This design is a nanobody, a small single-domain antibody that reaches its target mainly through three loops, CDR1, CDR2 and CDR3. The target is a transcriptional regulator with an XRE-family helix-turn-helix domain, from Amycolatopsis; the sequence shown may be only one domain of it. Every structure here is a computer prediction, and every effect is read from the modelled binding interface rather than measured in a laboratory.

Target sequence: MHEATPELGAALRAARKNAHWGVRELARRVGVHPAVISSWELGHRTPKPLDVAGILGALGVVGEQRQWILRMALTADLDRSLPGG

Starting nanobody: QVKLEESGGGLVQAGGSLRLSCAASERLSSTASVAWFRQAPGAEREFVAVIGWSSGSTYYADSVKGRFTISRDNAKVTVYLQMNNLKREDTAVYFCAVLEFNINISDPRAYKYWGQGTQVTVSS

This is the structural model for those sequences.
């Protein structure tokens, strides 16, 4: 498991909770199964940067918070695509 | 209770470099982020840079991008701020701080633990 995936998951969960959305509502808005949202938030799967951008857009996360979370998403995506990981 | 200790501040000529260190008294959470803030006399604390403790992901204020580099050493539980091409406007007390379970990276009120600060003075 790459070090960035749990940190990214925690950030996504915090963003969702700050917006007062449930997992099912977010899943519906971004077009994935609720289990996929939960898996991303718990760090069991690494979302692609486009999935993260979609989540942040749905939740209204803008500015520096958006940029910082997207940078985490890019780091996690690079770690996932490297050999051995 | 995490305690943070900054070091490395001092007097430096414009165009020069300094490296600040922030040592934590105990291991940080895998979801923690560590940031540097600075405060000039009469001003509010200003966000400088942040690094994700586990990921190593970084984000910089526009005023320091390209000149400052934040890094960390997980084994030493230490965060660094390499400051290059220093300008007079970089003069401030520099603080490190720990953010837990929050995404408000530039809001000082979101940070749970703070160091006492180290003075950086840039002369011409």
């Amino acid at each position: 498991m790459h070090e960035a995936t749990p940190e990214l998951g925690a950030a996504l969960r915090a963003a969702r909770k700050n917006a007062h959305w449930g997992v099912r509502e977010l899943a519906r808005r971004v077009g994935v199964h609720p289990a996929v949202i939960s898996s991303w938030e718990l760090g069991h799967r690494t979302p692609k940067p486009l999935d993260v951008a979609g989540i942040l857009g749905a939740l209204g996360v803008v500015g520096e918070q958006r940029q910082w979370i997207l940078r985490m998403a890019l780091t996690a995506d690079l770690d996932r695509s490297l050999p051995g990981g | 209770q995490v305690k943070l200790e900054e070091s490395g501040g001092g007097l430096v000529q414009a165009g020069g470099s300094l490296r600040l260190s922030c040592a934590a008294s105990e291991r940080l959470s895998s979801t923690a982020s560590v940031a540097w803030f600075r405060q000039a006399p009469g001003a509010e604390r200003e966000f400088v840079a942040v690094i994700g403790w586990s990921s190593g992901s970084t984000y910089y204020a526009d005023s320091v991008k390209g000149r400052f580099t934040i890094s960390r050493d997980n084994a030493k539980v230490t965060v660094y701020l390499q400051m290059n091409n220093l300008k007079r406007e970089d003069t401030a007390v520099y603080f490190c701080a720990v953010l837990e379970f929050n995404i408000n990276i530039s809001d000082p009120r979101a940070y749970k633990y703070w160091g006492q600060g180290t003075q950086v003075t840039v002369s011409s």

Residues are numbered straight along each chain, not by an antibody scheme. The nanobody sits across two helical stretches of the target, one running from Ala4 to Ala14 and the other from Glu64 to Thr75. In CDR1, Thr31 rests on the target's Ala10. In CDR2, Val50 and Tyr59 lie against the target's Trp68, while Ser54 and Ser55 hydrogen-bond to its Glu7 and Ser57 to its Thr75. In CDR3, Ile103 reaches the target's Ala11, Ala15, Gln65 and Ile69, Asn104 hydrogen-bonds to Gln65, and Ile105 covers Trp68. This starting design is the first parent; a mutant replaces it only when the modelled interface improves.

## I103L with N104Y

Q: Two neighbours in CDR3 change together. Ile103 sits among the target's Ala11, Ala15, Gln65 and Ile69, and Asn104 hydrogen-bonds to Gln65. What do a reshaped aliphatic side chain and a large aromatic one do here?

A: The modelled interface holds about level, so the parent stays. Leu103 keeps most of the old contacts, trading the target's Ala11 for Ala14, and Tyr104 lies against Gln65 without the hydrogen bond. Leucine and isoleucine are similar in size and greasiness, which probably explains part of the small effect.

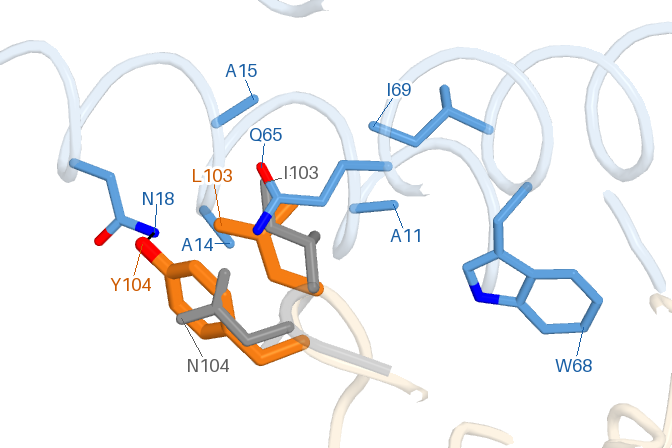
Close-up of I103L and N104Y, with the old side chains in gray, the new ones in orange and the target's residues, including Ala11, Ala14, Gln65 and Ile69, in blue. In every panel, a dashed line is a polar contact in that particular model; the text goes by what most predictions agree on, which may be fewer bonds.

## N104D with I105V

Q: Asn104 hydrogen-bonds to the target's Gln65, and Ile105 covers its Trp68. What follows when the first gains a negative charge and the second loses a little bulk?

A: The modelled interface deteriorates sharply, and the parent stays. The prediction no longer settles on a reliable placement, so the new contacts can't be read. One possible reason is charge, since Asp104 would sit near the target's Glu64, also negative. The two mutations came together, so neither can be blamed alone.

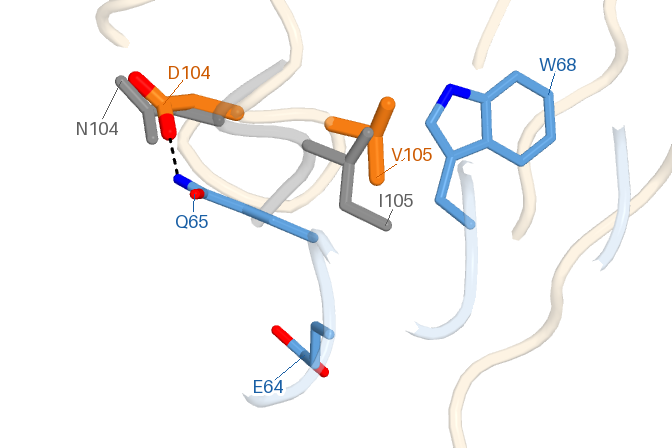
Close-up of N104D and I105V, with the target's Glu64, Gln65 and Trp68.

## F101D with I103G

Q: Phe101, in CDR3, makes no steady contact with the target, while Ile103 touches Ala11, Ala15, Gln65 and Ile69. What happens when the first becomes a charged residue and the second loses its side chain?

A: The modelled interface plainly improves, and this mutant becomes the parent, carrying both mutations. Asp101 and Gly103 themselves make only slight contact, with the target's Ala14 and Gln65, and Asn104 loses its hydrogen bond to Gln65. Over in CDR2, the backbone of Trp53 gains a hydrogen bond to Glu7, Ser54 meets Pro6, and Ser55 moves from Ala4 to Thr5. Glycine takes up far less room than isoleucine, which may let the nanobody settle differently, but the credit belongs to the pair.

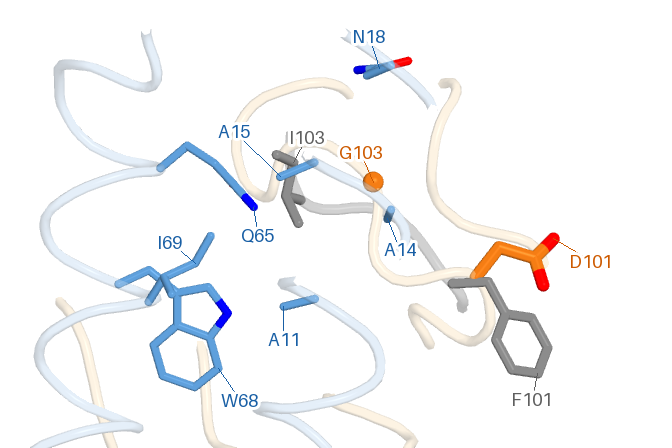
Close-up of F101D and I103G, with target residues including Ala11, Ala14, Gln65, Trp68 and Ile69.

## S30G with Y59W

Q: Ser30, in CDR1, only grazes the target's Pro6 and Glu7. Tyr59, in CDR2, lies against Glu64, Gln67 and Trp68. Does a larger aromatic ring at 59, alongside a bare glycine at 30, suit this surface?

A: The modelled interface deteriorates sharply, and the parent stays. Gly30 keeps the same light touch, while Trp59 still meets the target's Gln67 and Trp68 but no longer Glu64. Tryptophan is bulkier than tyrosine and may fit less well here, though the pair leaves the cause unproven.

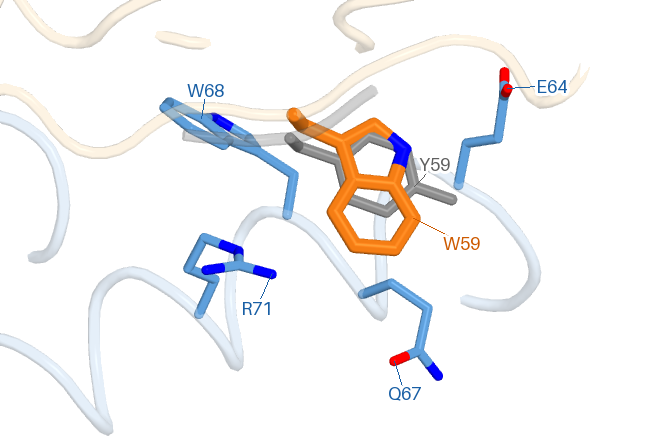
Close-up of Y59W, with the target's Glu64, Gln67, Trp68 and Arg71.

## S33D

Q: Ser33, in CDR1, lightly touches the target's Glu7 and Trp68. What does an aspartate do in its place?

A: The modelled interface deteriorates sharply, and the parent stays. The placement on the target becomes unreliable, so there are no new contacts to interpret. Like charges repel, and a negative side chain this close to the target's Glu7 is a likely source of trouble.

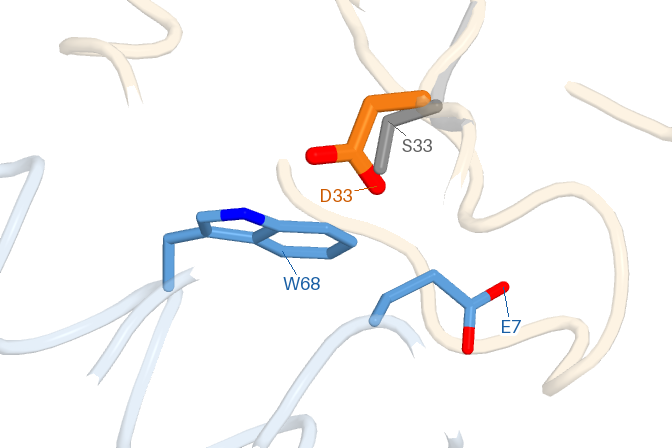
Close-up of S33D laid onto the earlier design's pose, with the target's Glu7 and Trp68.

## S57V

Q: Ser57, in CDR2, lies against the target's Trp68 and Met72 and hydrogen-bonds to Thr75. Is it worth giving up that hydrogen bond for a small greasy side chain?

A: The modelled interface plainly improves, and S57V joins F101D and I103G in the parent. Val57 now touches the target's Trp68, Arg71, Met72 and Thr75. The likely reason is that valine offers more nonpolar surface to Trp68 and Met72 than serine can, enough to outweigh the lost hydrogen bond.

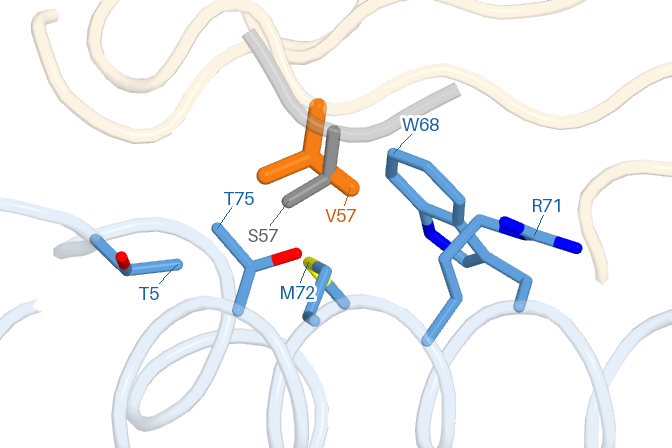
Close-up of S57V, with the target's Thr5, Trp68, Arg71, Met72 and Thr75.

## S30G

Q: Ser30 again only grazes the target's Pro6 and Glu7. What does glycine do here on its own?

A: The modelled interface stays about the same, and so does the parent. Gly30 keeps the same faint contacts, as expected when a small side chain that does little is removed. This also makes S30G a less likely culprit in the earlier mutant that paired it with Y59W, although the parent has changed since then.

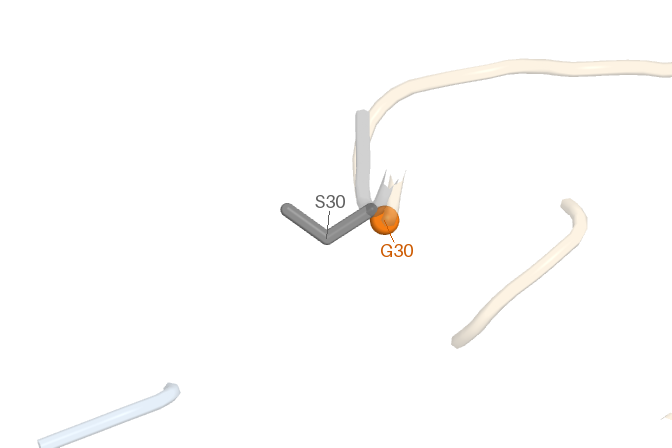
Close-up of S30G, where no target residue is close enough to be drawn.

## S106Y

Q: Ser106, in CDR3, has only a light touch on the target's Glu64. Does a large aromatic side chain make more of this spot?

A: The modelled interface is essentially unchanged, and the parent stays. Tyr106 does lie against the target's Glu64 and Gln65, so contact grows without a matching gain. Both of those residues are polar, and they may offer an aromatic ring little to hold.

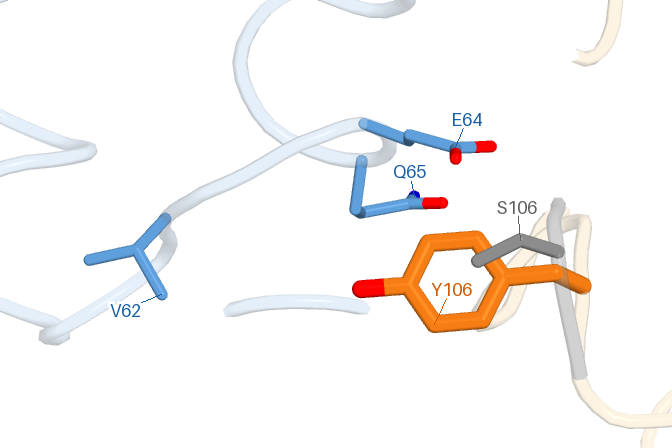
Close-up of S106Y, with the target's Val62, Glu64 and Gln65.

## I105Y

Q: Ile105, in CDR3, covers the target's Glu64 and Trp68, and its backbone hydrogen-bonds to Gln65. Could a tyrosine stack better against that tryptophan?

A: The modelled interface deteriorates sharply, and the parent stays. Tyr105 still touches Glu64 and Trp68, but the backbone hydrogen bond to Gln65 is gone, and Val57 loses its contact with Trp68. The larger ring probably needs more room than isoleucine did, disturbing its surroundings.

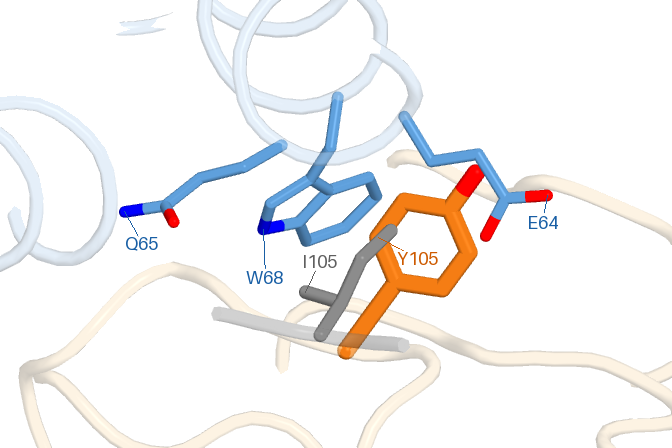
Close-up of I105Y, with the target's Glu64, Gln65 and Trp68.

## W53H

Q: Trp53, in CDR2, is listed with a single contact, a hydrogen bond from its backbone to the target's Glu7. Since a backbone bond can survive a change of side chain, does histidine serve as well?

A: The modelled interface deteriorates, and the parent stays. His53 does keep the backbone hydrogen bond. Nearby, Ser54 loses the target's Pro6, and Ser55 moves from Thr5 to Ala4. These small shifts don't clearly explain the loss; the tryptophan's bulk may help support the loop.

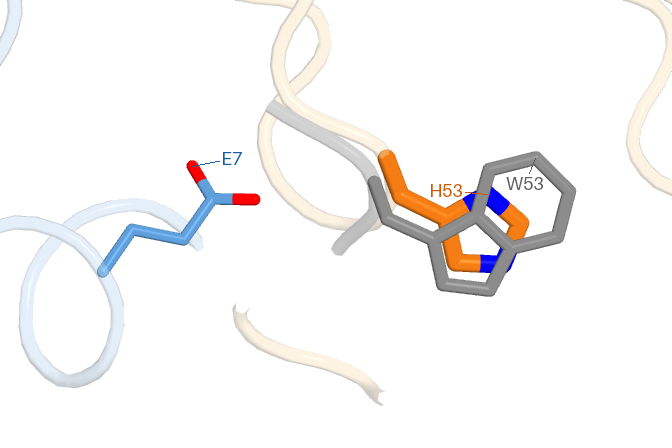
Close-up of W53H, with the target's Glu7.

## S55Y with S106T

Q: Ser55, in CDR2, touches the target's Thr5 and hydrogen-bonds to Glu7 through both its backbone and its side chain. Ser106 only brushes Glu64. What happens when the first becomes a large tyrosine and the second a slightly bulkier threonine?

A: The modelled interface deteriorates sharply, and the parent stays. Tyr55 reaches the target's His2, Glu3 and Ala4 and hydrogen-bonds to the backbone of Ala4, but both bonds to Glu7 disappear. Thr106 gains firmer contact with Glu64. Tyrosine is probably too large to keep serine's close hold on Glu7, though the mutations weren't separated.

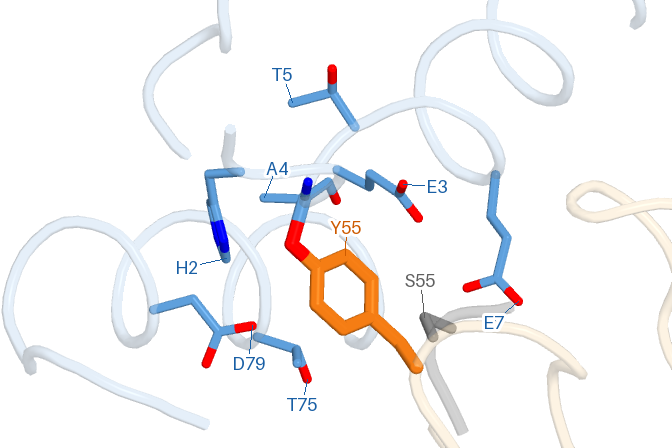
Close-up of S55Y, with target residues including His2, Glu3, Ala4, Thr5 and Glu7.

## N104G

Q: In this parent, Asn104 rests against the target's Gln65 without a hydrogen bond. Does it matter if the side chain goes altogether?

A: The modelled interface deteriorates, and the parent stays. The backbone of Gly104 gains a hydrogen bond to Gln65, but the side-chain contact is lost, and in CDR2 Ser54 and Ser55 let go of the target's Pro6 and Thr5. Glycine is also more flexible than asparagine, which may leave this part of CDR3 less well held.

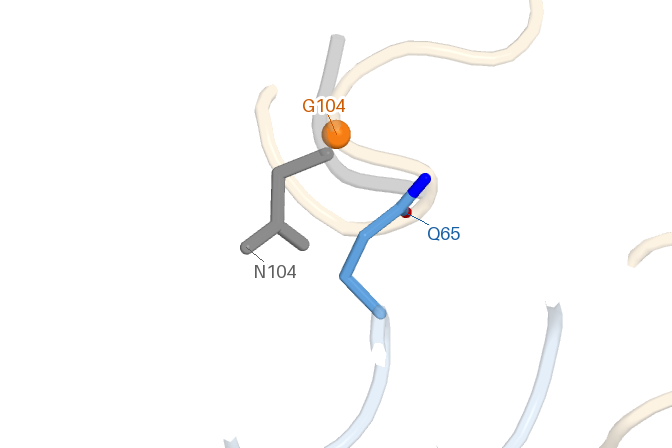
Close-up of N104G, with the target's Gln65.

## S30G with S106R

Q: Ser30 grazes the target's Pro6 and Glu7, and Ser106 brushes Glu64. Can a positive charge at 106 take advantage of that glutamate while position 30 becomes glycine?

A: The modelled interface deteriorates, and the parent stays. Arg106 does form a salt bridge with the target's Glu64, and Gly30 touches what Ser30 touched. S30G alone left this same parent about level, so suspicion falls on the arginine or on the combination. The contacts don't show why; holding a long, flexible side chain in place may cost more than the salt bridge returns.

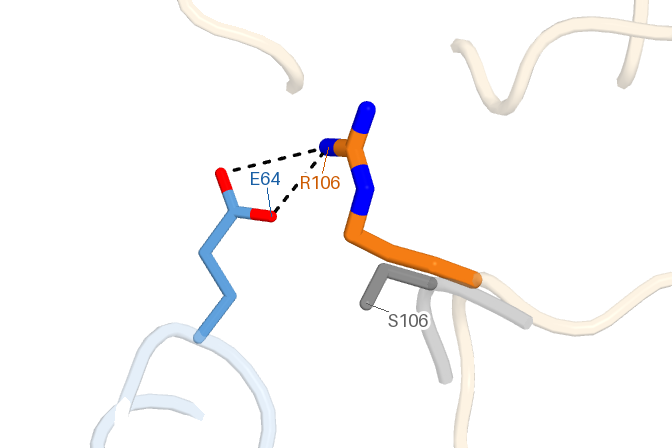
Close-up of S106R, with the target's Glu64.

## I105Q

Q: Ile105 covers the target's Glu64 and Trp68, with a backbone hydrogen bond to Gln65. What if its side chain could form hydrogen bonds too?

A: The modelled interface deteriorates sharply, and the parent stays. The side chain of Gln105 bonds to the backbone of Glu64 and still touches Trp68, but the backbone bond to Gln65 is lost. A polar side chain is probably a poor exchange for a greasy one against tryptophan.

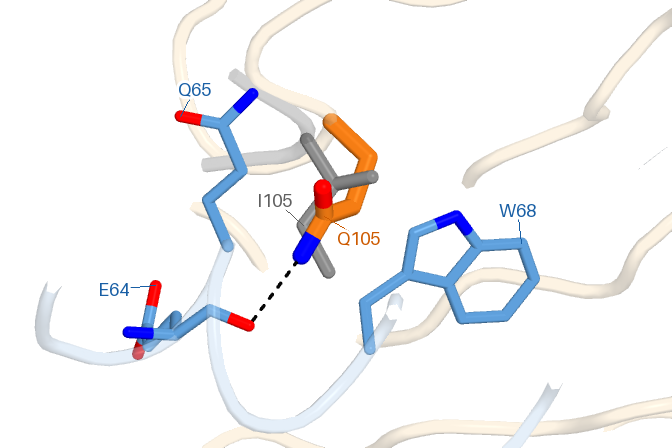
Close-up of I105Q, with the target's Glu64, Gln65 and Trp68.

## Y59S

Q: Tyr59 spreads over the target's Glu64, Gln67, Trp68 and Arg71. How much of that can a small serine replace?

A: The modelled interface deteriorates, and the parent stays. Ser59 hydrogen-bonds to Glu64 and still touches Trp68, but contact with Gln67 and Arg71 is gone. The simplest reading is size: serine is too small to cover the surface that tyrosine does.

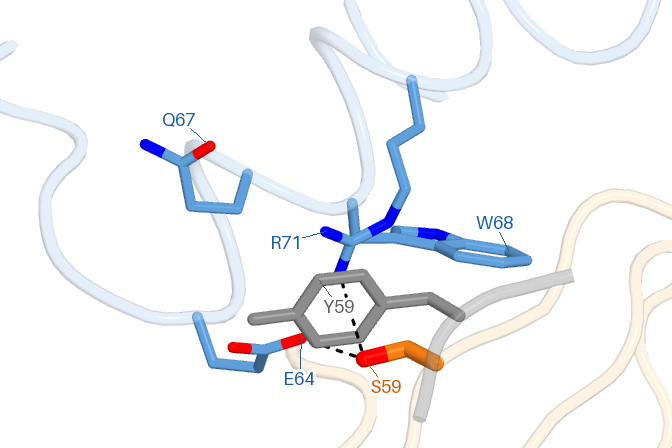
Close-up of Y59S, with the target's Glu64, Gln67, Trp68 and Arg71.

## S54D with D101S

Q: Ser54, in CDR2, touches the target's Pro6, and its backbone hydrogen-bonds to Glu7. Asp101, in CDR3, lightly touches Ala10 and Ala14. What happens when a negative charge appears at 54 and another disappears at 101?

A: The modelled interface deteriorates sharply, and the parent stays. Asp54 loses both Pro6 and the bond to Glu7, keeping only a faint touch on the target's His2. Ser101 stays in light contact with the alanines. Repulsion between Asp54 and Glu7 is a plausible cause, though the two mutations can't be told apart.

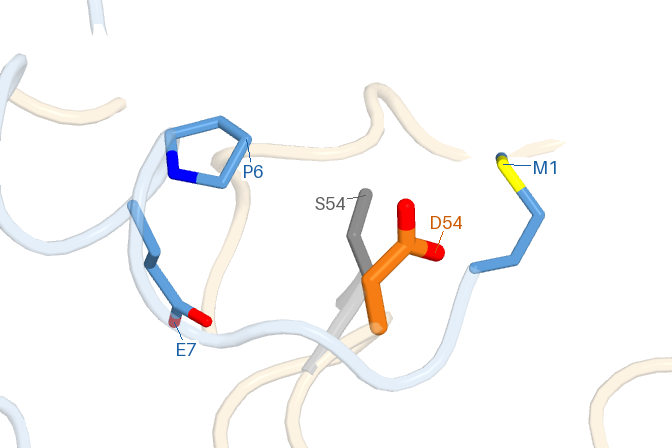
Close-up of S54D, with the target's Met1, Pro6 and Glu7.

## L99N

Q: Leu99 lies in CDR3 but makes no steady contact with the target. Can a polar residue there change anything?

A: The modelled interface plainly improves, and L99N joins F101D, I103G and S57V in the parent. Asn99 doesn't touch the target either. Instead, the side chain of the nearby Asn102 now hydrogen-bonds to Trp68 and to the backbone of Glu7. Ser55 returns to the target's Ala4, while Gly103 loses a backbone bond to Gln65. The benefit is therefore probably indirect, through a change in how CDR3 is held.

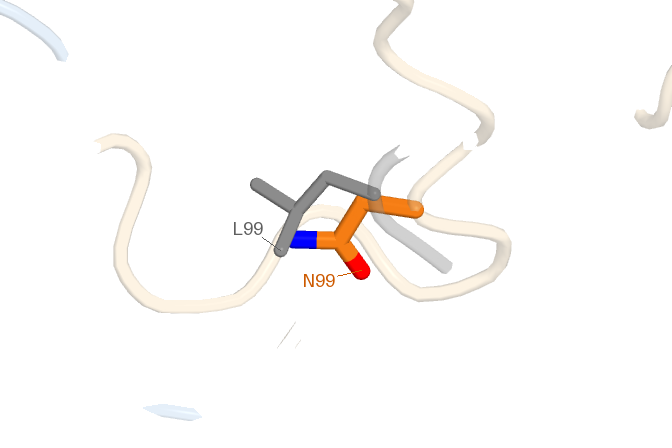
Close-up of L99N, where no target residue is close enough to be drawn.

## T31V with S55R

Q: Thr31, in CDR1, rests on the target's Pro6 and Ala10. Ser55 touches Ala4 and hydrogen-bonds to Glu7 through backbone and side chain. What do a greasier residue at 31 and a long, positively charged one at 55 bring?

A: The modelled interface deteriorates, and the parent stays. Val31 keeps the same contacts. Arg55 forms a salt bridge with the target's Asp79 and a hydrogen bond to the backbone of Ala4, and Ser54 gains a bond to Glu7, but both of Ser55's own bonds to Glu7 are lost. Arginine is probably too long to replace serine's compact grip, though T31V may share the blame.

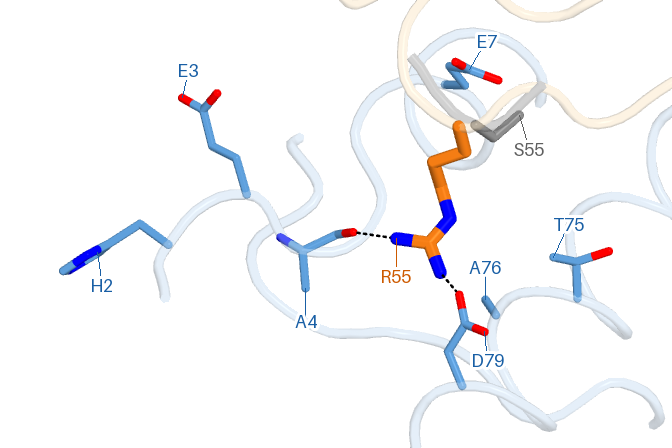
Close-up of S55R, with target residues including Ala4, Glu7, Thr75 and Asp79.

## D101Y

Q: Asp101 lightly touches the target's Ala10, Ala11 and Ala14. Does a large aromatic residue find more to hold on this alanine-rich helix?

A: The modelled interface stays about level, and the parent is kept. Tyr101 has the same light contacts with the same three alanines. The side chain at 101 probably points largely away from the target, so its character matters little in this parent.

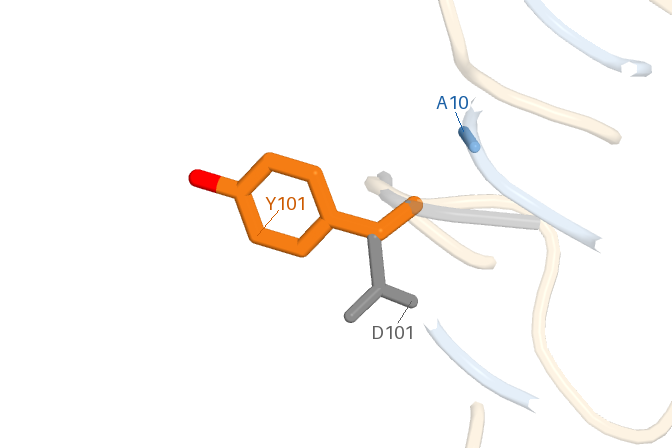
Close-up of D101Y, with the target's Ala10.

## The design that results

The best design overall is the parent carrying F101D, I103G, S57V and L99N. Its modelled interface is far better than that of the starting nanobody, and its placement is predicted with confidence.

Final nanobody: QVKLEESGGGLVQAGGSLRLSCAASERLSSTASVAWFRQAPGAEREFVAVIGWSSGVTYYADSVKGRFTISRDNAKVTVYLQMNNLKREDTAVYFCAVNEDNGNISDPRAYKYWGQGTQVTVSS

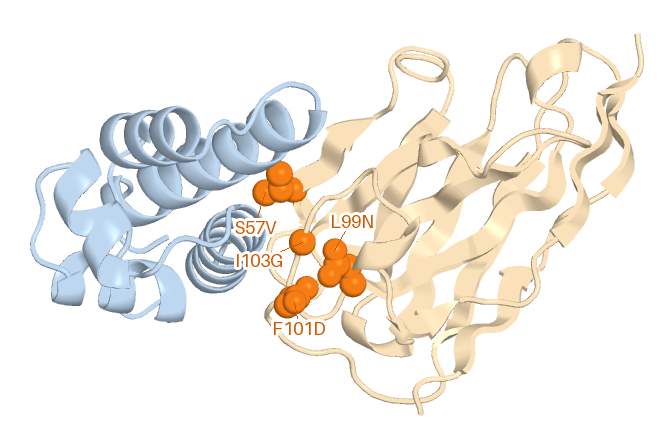
The whole final complex, with the target in pale blue, the nanobody in pale orange and the side chains that differ from the start as orange spheres.

## What this target wants from a binder

The predictions favor a compact, mostly nonpolar grip around the target's Trp68, joined to close hydrogen bonding at Glu7. Position 105 wants isoleucine: tyrosine and glutamine each do badly there, and valine fails in company with N104D. Position 57 favors valine over serine, against Trp68 and Met72. Position 59 favors tyrosine, since serine covers too little, and tryptophan does poorly in a mutant that also carries S30G.

Around Glu7, small residues fare best. Ser55 bonds to it twice, and both larger replacements, tyrosine and arginine, lose those bonds, though each was tested with a second mutation. Ser54 and Ser33 are best left uncharged: aspartate does badly at 33 alone, and at 54 alongside D101S. Trp53 is worth keeping over histidine, even though its listed contact comes only from the backbone.

In CDR3, Asn104 is better than glycine, and Asn102 becomes a useful polar contact in the final design. The gain from F101D and I103G belongs to the pair, and position 101 later accepts tyrosine equally well. L99N shows that a residue that never touches the target can still matter. Positions 30 and 106 offer little: glycine at 30 and tyrosine at 106 change almost nothing.

The predictions favor avoiding new negative charge beside the target's Glu7, and perhaps Glu64, as well as bulk where serine fits closely. They also warn against counting contacts alone, because mutants that gain a salt bridge or a hydrogen bond can still end up with a poorer modelled interface.